Client: Which surface of the Caenorhabditis elegans Skp1-related protein does this nanobody cover?

Target: MSAPVSDAPAAQIFYKIISNDGVVTKMSEKAVQQSKTLSNLIENLGYTIENIETRDPIPVTNVNGKTMEKVAEWCEKHNADAIPEDNMNVLKTLTIPEWDQKFLKIEDEALFDLILASNFLDIKGLMYYGCKTVSNMAKGKTTAELREIFGINTDEQDAAEGGAVEVA

Starting nanobody: DVQLVESGGGLVQPGGSLRLSCAASGDEFIILWAGWYRQAPGKQRELVATIFSRRRTFYADSVKGRFTISRDNAKNTVYLQMNSLRPEDTAVYYCNAFVIGEDEIGPTYWGQGTLVTVSS

The predicted pose of the binder on its target:
């Protein structure tokens, strides 16, 4: 075991993240490193170890609090993971670890929100496991079946619904 | 297998409009979600807008109210309507999409980009 920081009293640095519904979620410095978007945002906003306790929460305007809490949980669990390379072939051989399988065994809409959040926040590991989970759900299905399962209408179907608009 | 082709870029004056298209080739898959990203010279690629199943959309703060993302699911095509264009919107615009079909497909696909130049 090594002690890479000065000692424990201030060793656990947490960033405050405020989601689009006003929920504040805390993420450790190691967990934040799983997200390229959050890392870049923290640097660009000038957050430092010296000012973090008094700064306003970091806004994430595209993610709700329930989803952000799941993101934080994943990033904390995986806070020592290397960031995967961009490799389109990884899904072919990817095995989702048992913890992640359980973590992703959630309602479809929550899963979609989580995958979308991982894309916005550039959390490649979570995105790959989420995408693999969706790909497994899609195996052996036709495009018509997939449209029904995922609630994706054609433009004609959308027009026939009387112009109703869903807003996230 | 799957290819994304962006089109619709060009030169436009400030205050003008452009409509970008991103067509996914093939007919044995659906686009689950797609987004537009842009990269100005010397800058990192940034998210502009995303559309998910059933018209759920997200926009970068810098483009809210000016840009509209939409999709035509029958054509596997995603659009970005860009209005009230400003010089700072100048960038190469990239489409990114997650497609699903009868076999596993990679996490996302990127197009080659289309250049938008806003200059007086």
């Amino acid at each position: 075991m090594s002690a890479p920081v000065s000692d424990a009293p201030a060793a656990q640095i947490f960033y405050k993240i405020i989601s689009n519904d006003g929920v504040v979620t805390k993420m450790s410095e190691k967990a934040v490193q799983q997200s390229k978007t959050l890392s870049n945002l923290i640097e660009n906003l000038g957050y430092t170890i010296e000012n973090i306790e008094t700064r306003d929460p970091i806004p994430v305007t595209n993610v709700n609090g329930k989803t952000m809490e799941k993101v934080a949980e994943w990033c904390e669990k995986h806070n020592a993971d290397a960031i995967p390379e961009d490799n389109m072939n990884v899904l072919k051989t990817l095995t989702i670890p048992e913890w992640d399988q359980k973590f992703l065994k959630i309602e479809d809409e929550a899963l979609f929100d989580l995958i979308l959040a991982s894309n916005f926040l550039d959390i490649k590991g979570l995105m790959y496991y989420g995408c693999k989970t969706v790909s497994n759900m899609a195996k052996g299905k036709t495009t018509a079946e997939l449209r029904e399962i995922f609630g994706i209408n054609t433009d004609e179907q959308d027009a026939a619904e009387g112009g109703a608009v869903e807003v996230a | 297998d799957v290819q994304l082709v962006e089109s619709g870029g060009g030169l436009v004056q400030p205050g003008g409009s452009l409509r970008l298209s991103c067509a996914a080739s093939g007919d044995e898959f659906i686009i689950l979600w797609a987004g537009w990203y842009r990269q100005a010279p010397g800058k990192q690629r940034e998210l502009v807008a995303t559309i998910f199943s059933r018209r759920r959309t997200f926009y970068a703060d810098s483009v809210k109210g000016r840009f509209t993302i939409s999709r035509d699911n029958a054509k596997n095509t995603v659009y970005l309507q860009m209005n009230s264009l400003r010089p700072e919107d100048t960038a190469v615009y990239y489409c990114n999409a997650f497609v699903i079909g009868e076999d596993e497909i990679g996490p996302t696909y990127w197009g080659q980009g289309t250049l938008v130049t806003v200059s007086s």

Consultant: A largely hydrophobic face formed by the target's C-terminal helices and nearby loops, with charged residues at its edges. Every structure and binding outcome here is computed, not measured. Numbering runs sequentially along each chain, without an antibody scheme.

Client: What does S53A+F98I do to the nanobody?

Consultant: Predicted affinity decreases. In CDR2, residue 53 trades the target's I152 for F150; in CDR3, residue 98 trades the target's C131 for I115. The binder repositions, and losing the aromatic ring may matter, though either substitution could be responsible.

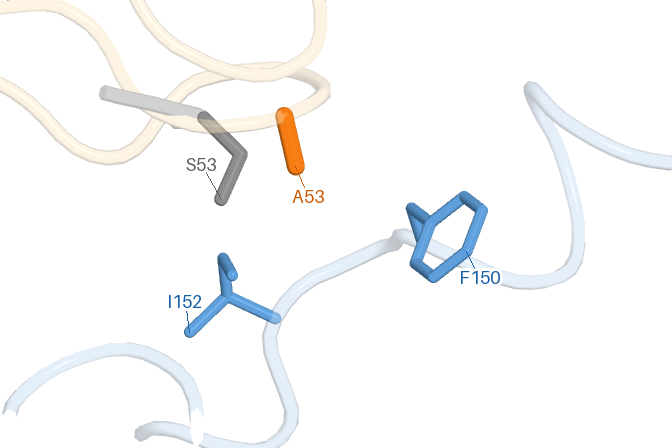
S53A near target F150 and I152, with the old side chain gray, the new one orange and target residues blue. Throughout, dashed lines are the polar contacts of just the one model drawn; the text follows the consensus of the predictions, so the two can differ.

Client: And R54K+F58I, both in CDR2?

Consultant: Predicted affinity holds steady. K54 leaves the target's G151 for a salt bridge with D155, while I58 keeps the target's L116 but loses N62. These may offset each other. The starting design remains the parent sequence.

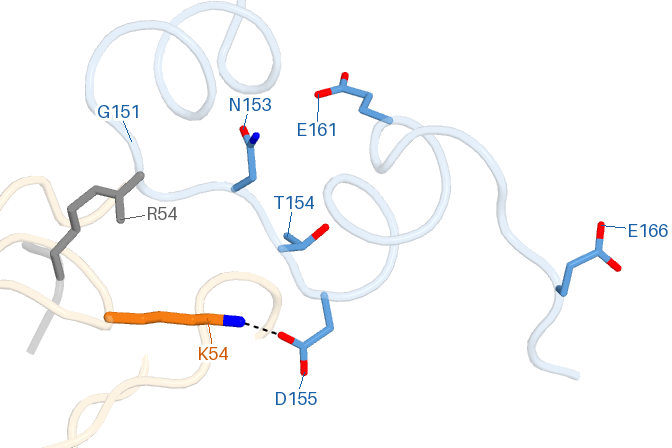
R54K with target G151, D155 and their neighbors.

Client: How about S53G+G101A?

Consultant: There is little change in predicted affinity, so neither is kept. Without a side chain, G53 only grazes the target's I152, and A101 in CDR3 just reaches the target's L146 as the binder shifts.

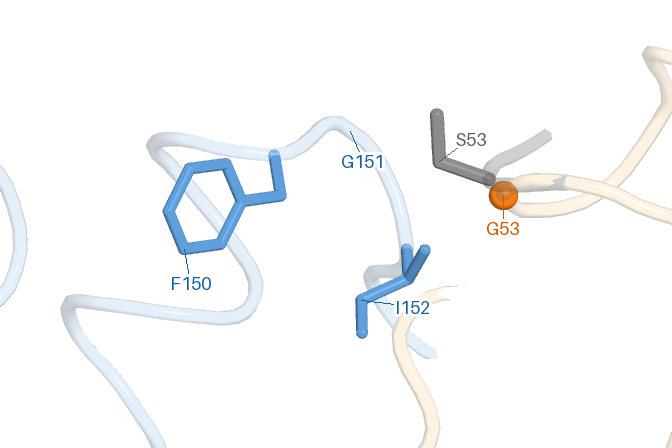
S53G beside target F150, G151 and I152.

Client: What about F29D+R54W?

Consultant: This candidate decreases predicted affinity. CDR1 residue 29 loses its faint contact with the target's T143, and W54 moves from the target's G151 to F112. Removing a positive charge and adding a negative one may suit this acidic target poorly.

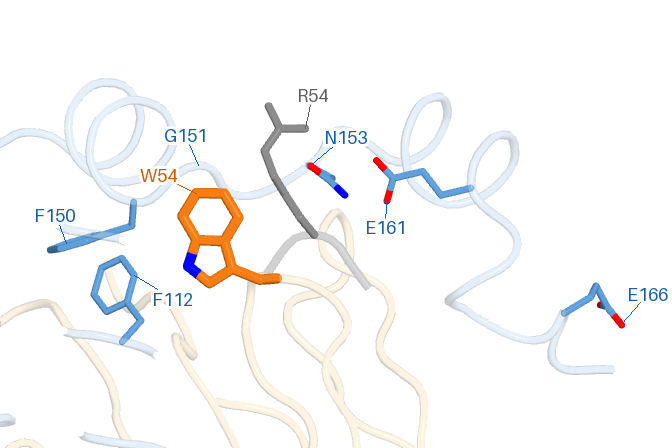
R54W among target residues including F112, F150 and G151.

Client: D27G+Y109F?

Consultant: Predicted affinity stays about level, and the parent sequence stands. CDR1 residue 27 makes no lasting contact either way. In CDR3, F109 rests against the target's M88 as tyrosine does, suggesting the hydroxyl is dispensable.

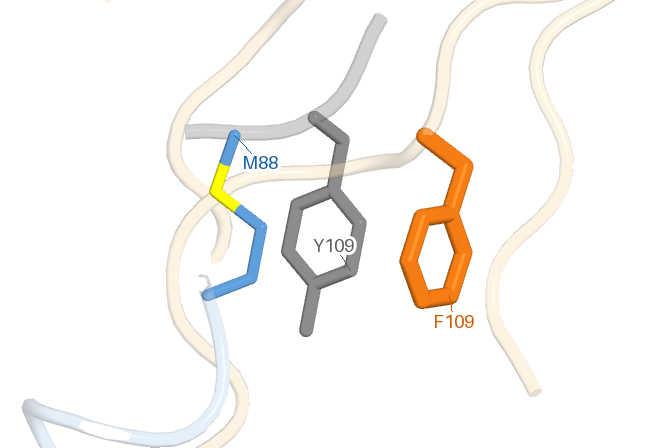
Y109F next to target M88.

Client: What happens with L32F+N96R?

Consultant: Predicted affinity increases, making this the parent sequence. In CDR1, L32 meets the target's F150, whereas F32 also reaches F112 and V134, plausibly filling a hydrophobic hollow. At the base of CDR3, residue 96 exchanges a glancing contact with the target's N119 for packing against M127. The pair shares the credit.

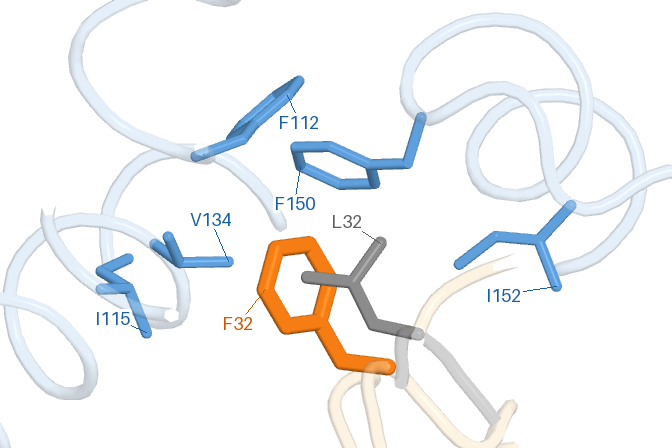
L32F with target F112, I115, V134, F150 and I152.

Client: And I31D+Y109I?

Consultant: Predicted affinity decreases sharply. CDR1 residue 31 loses its light touch on the target's I152, residue 109 lets go of the target's M88, and the binder moves. Since phenylalanine preserves that M88 contact, a ring may be needed there, although the added negative charge could also hurt.

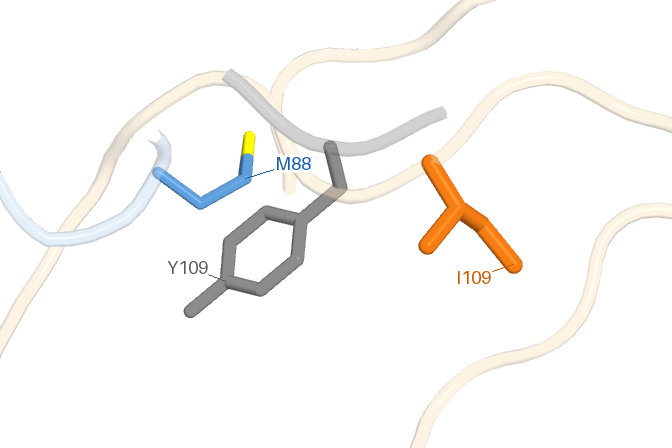
Y109I alongside target M88.

Client: How does E28H+T108V fare?

Consultant: It leaves predicted affinity essentially unchanged and is set aside. CDR1 residue 28 skims the target's T143 either way. In CDR3, T108 brushes the target's M88 and M127; valine sits more firmly on M88, but binder P107 loses the target's Y128.

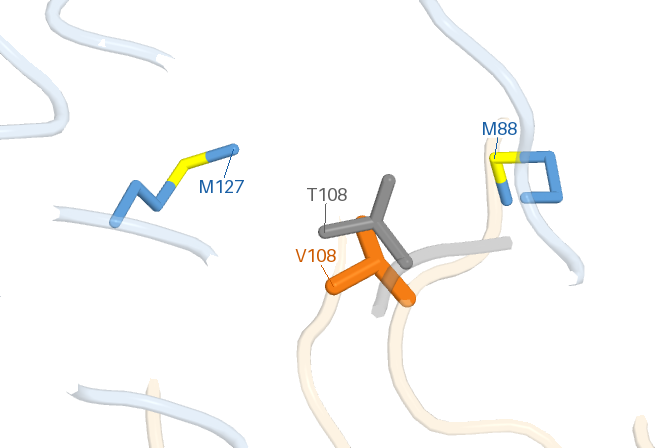
T108V near target M88 and M127.

Client: What about W33L+R96N?

Consultant: Predicted affinity is much the same, so the parent sequence stays. In CDR1, L33 keeps the target's N119 but gives up M127, and the restored N96 loses M127 too. This hints that F32 matters more than R96 in the earlier gain, though the second substitution and a shifted binder cloud the comparison.

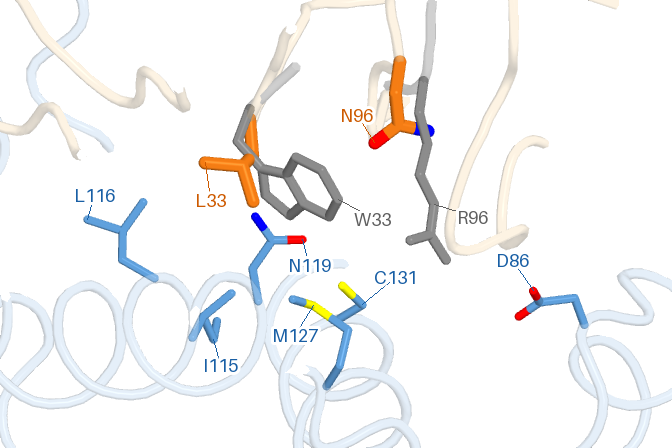
W33L and R96N with target residues including N119, M127 and C131.

Client: R56Y+G101N?

Consultant: A decrease in predicted affinity follows. CDR2's R56 forms a salt bridge with the target's D113, which tyrosine replaces with a hydrogen bond to E109. N101 loses glycine's slight contacts with the target's A138 and L146. The acidic patch probably prefers a positive partner, but the effects are not separated.

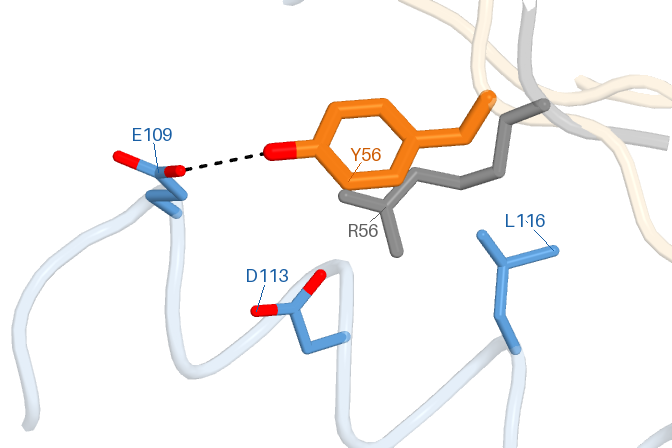
R56Y facing target E109, D113 and L116.

Client: And P107S+T108L in CDR3?

Consultant: Here predicted affinity increases, and both are carried forward. Serine gives up proline's packing against the target's M88, V90, L91 and Y128, retaining only a trace of M88. L108 takes over Y128, and binder F98 reaches the target's L91, while binder I100 loses its hydrophobic partners. The loop may settle better without proline, but the contacts alone do not explain the gain.

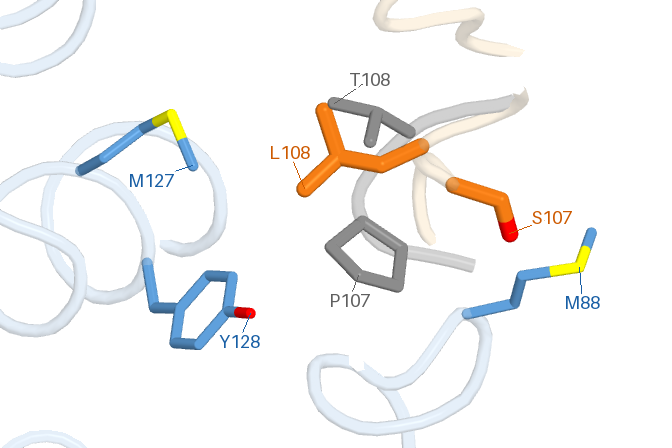
P107S and T108L near target M88, M127 and Y128, with the old binder laid onto the new pose.

Client: What does G106D do alone?

Consultant: It increases predicted affinity and joins the parent sequence. This CDR3 glycine hydrogen-bonds to the target's S135 through its backbone; aspartate both hydrogen-bonds and nestles against that serine. Binder I100 regains the target's L146 and F150, and binder D103 pairs with the target's K139. The substitution plausibly steadies the loop.

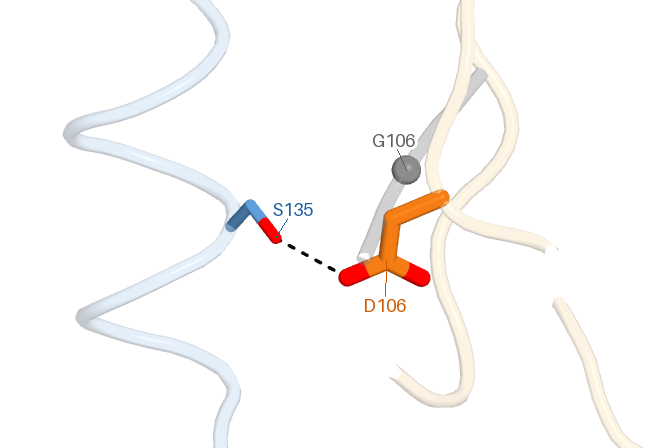
G106D beside target S135.

Client: How about I30R+S107L?

Consultant: Predicted affinity decreases steeply. CDR1's I30 lies against the target's T143, L146 and R147; arginine loses that fit and brings its charge near R147, probably causing repulsion. L107 also forfeits serine's hydrogen bond to the target's M88 backbone, only brushing N89 and L91. Both may contribute.

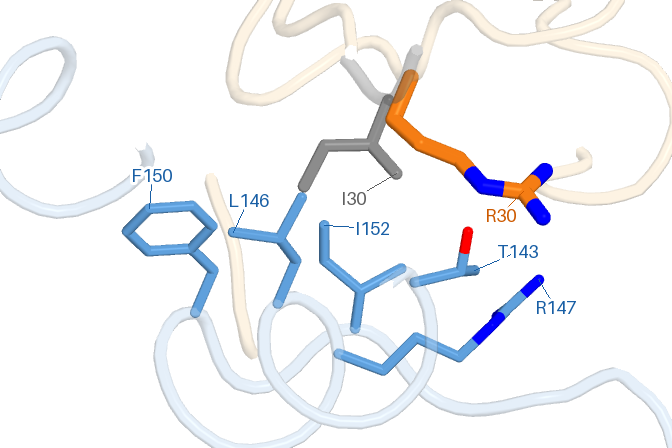
I30R with target T143, L146, R147, F150 and I152.

Client: And S53P+L108F?

Consultant: This pair increases predicted affinity and becomes the parent sequence. Serine hardly reaches the target's G151, while P53 fits against F112 and I152. F108 extends leucine's contact with the target's Y128 to M88, V90, L91 and C131, and forms a backbone hydrogen bond with M88. Binder R54 also switches its salt bridge from the target's D155 to E109. Fuller hydrophobic burial is a likely reason, with neither substitution isolated.

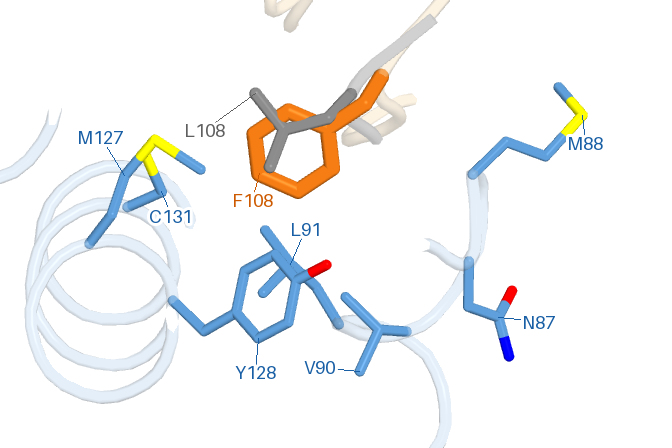
L108F among target residues including M88, V90, L91, Y128 and C131.

Client: What about I100Y?

Consultant: There is a large decrease in predicted affinity. In CDR3, I100 sits against the target's L146 and F150. Tyrosine keeps F150, meets V134 and S135, and hydrogen-bonds to the backbone of C131 and S135, but loses L146. Binder F98 also loses the target's V134, and binder P53 the target's F112. The larger, polar-tipped ring probably disturbs the surrounding fit.

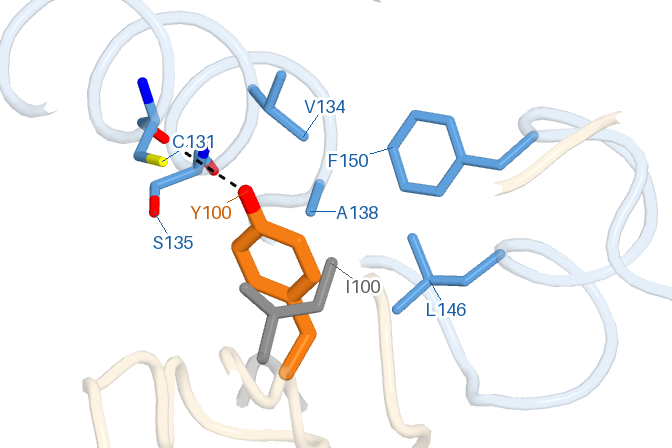
I100Y with target C131, V134, S135, A138, L146 and F150.

Client: Which design comes out best?

Consultant: The one carrying L32F+S53P+N96R+G106D+P107S+T108F. Its predicted affinity is far above the starting design's, and its interface is modelled with confidence.

Final nanobody: DVQLVESGGGLVQPGGSLRLSCAASGDEFIIFWAGWYRQAPGKQRELVATIFPRRRTFYADSVKGRFTISRDNAKNTVYLQMNSLRPEDTAVYYCRAFVIGEDEIDSFYWGQGTLVTVSS

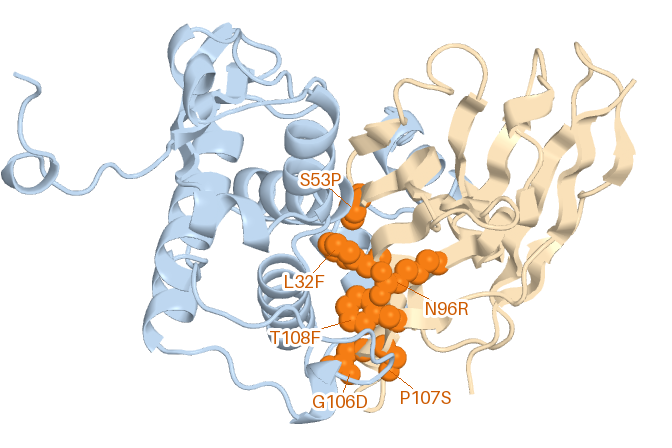
The final complex, with the target pale blue, the binder pale orange and side chains that differ from the start as orange spheres.

Client: So what does this target want from a binder?

Consultant: The predictions favor well-fitted hydrophobic side chains. Binder F32 and P53 cover the target's patch around F112, F150 and I152, while I30 and I100 meet its L146. Aromatic binder residues at 98, 108 and 109 cover the region of the target's M88, L91, Y128 and C131.

At the edges, they favor binder R54 and R56 facing the target's acidic D108, E109 and D113, binder D106 engaging the target's S135 and K92, and a small polar residue at binder position 107.

They argue most directly against tyrosine at binder position 100. On evidence from paired substitutions, they also disfavor positive charge beside the target's R147, aromatic replacements for the binder's CDR2 arginines, and isoleucine in place of its rings at 98 or 109.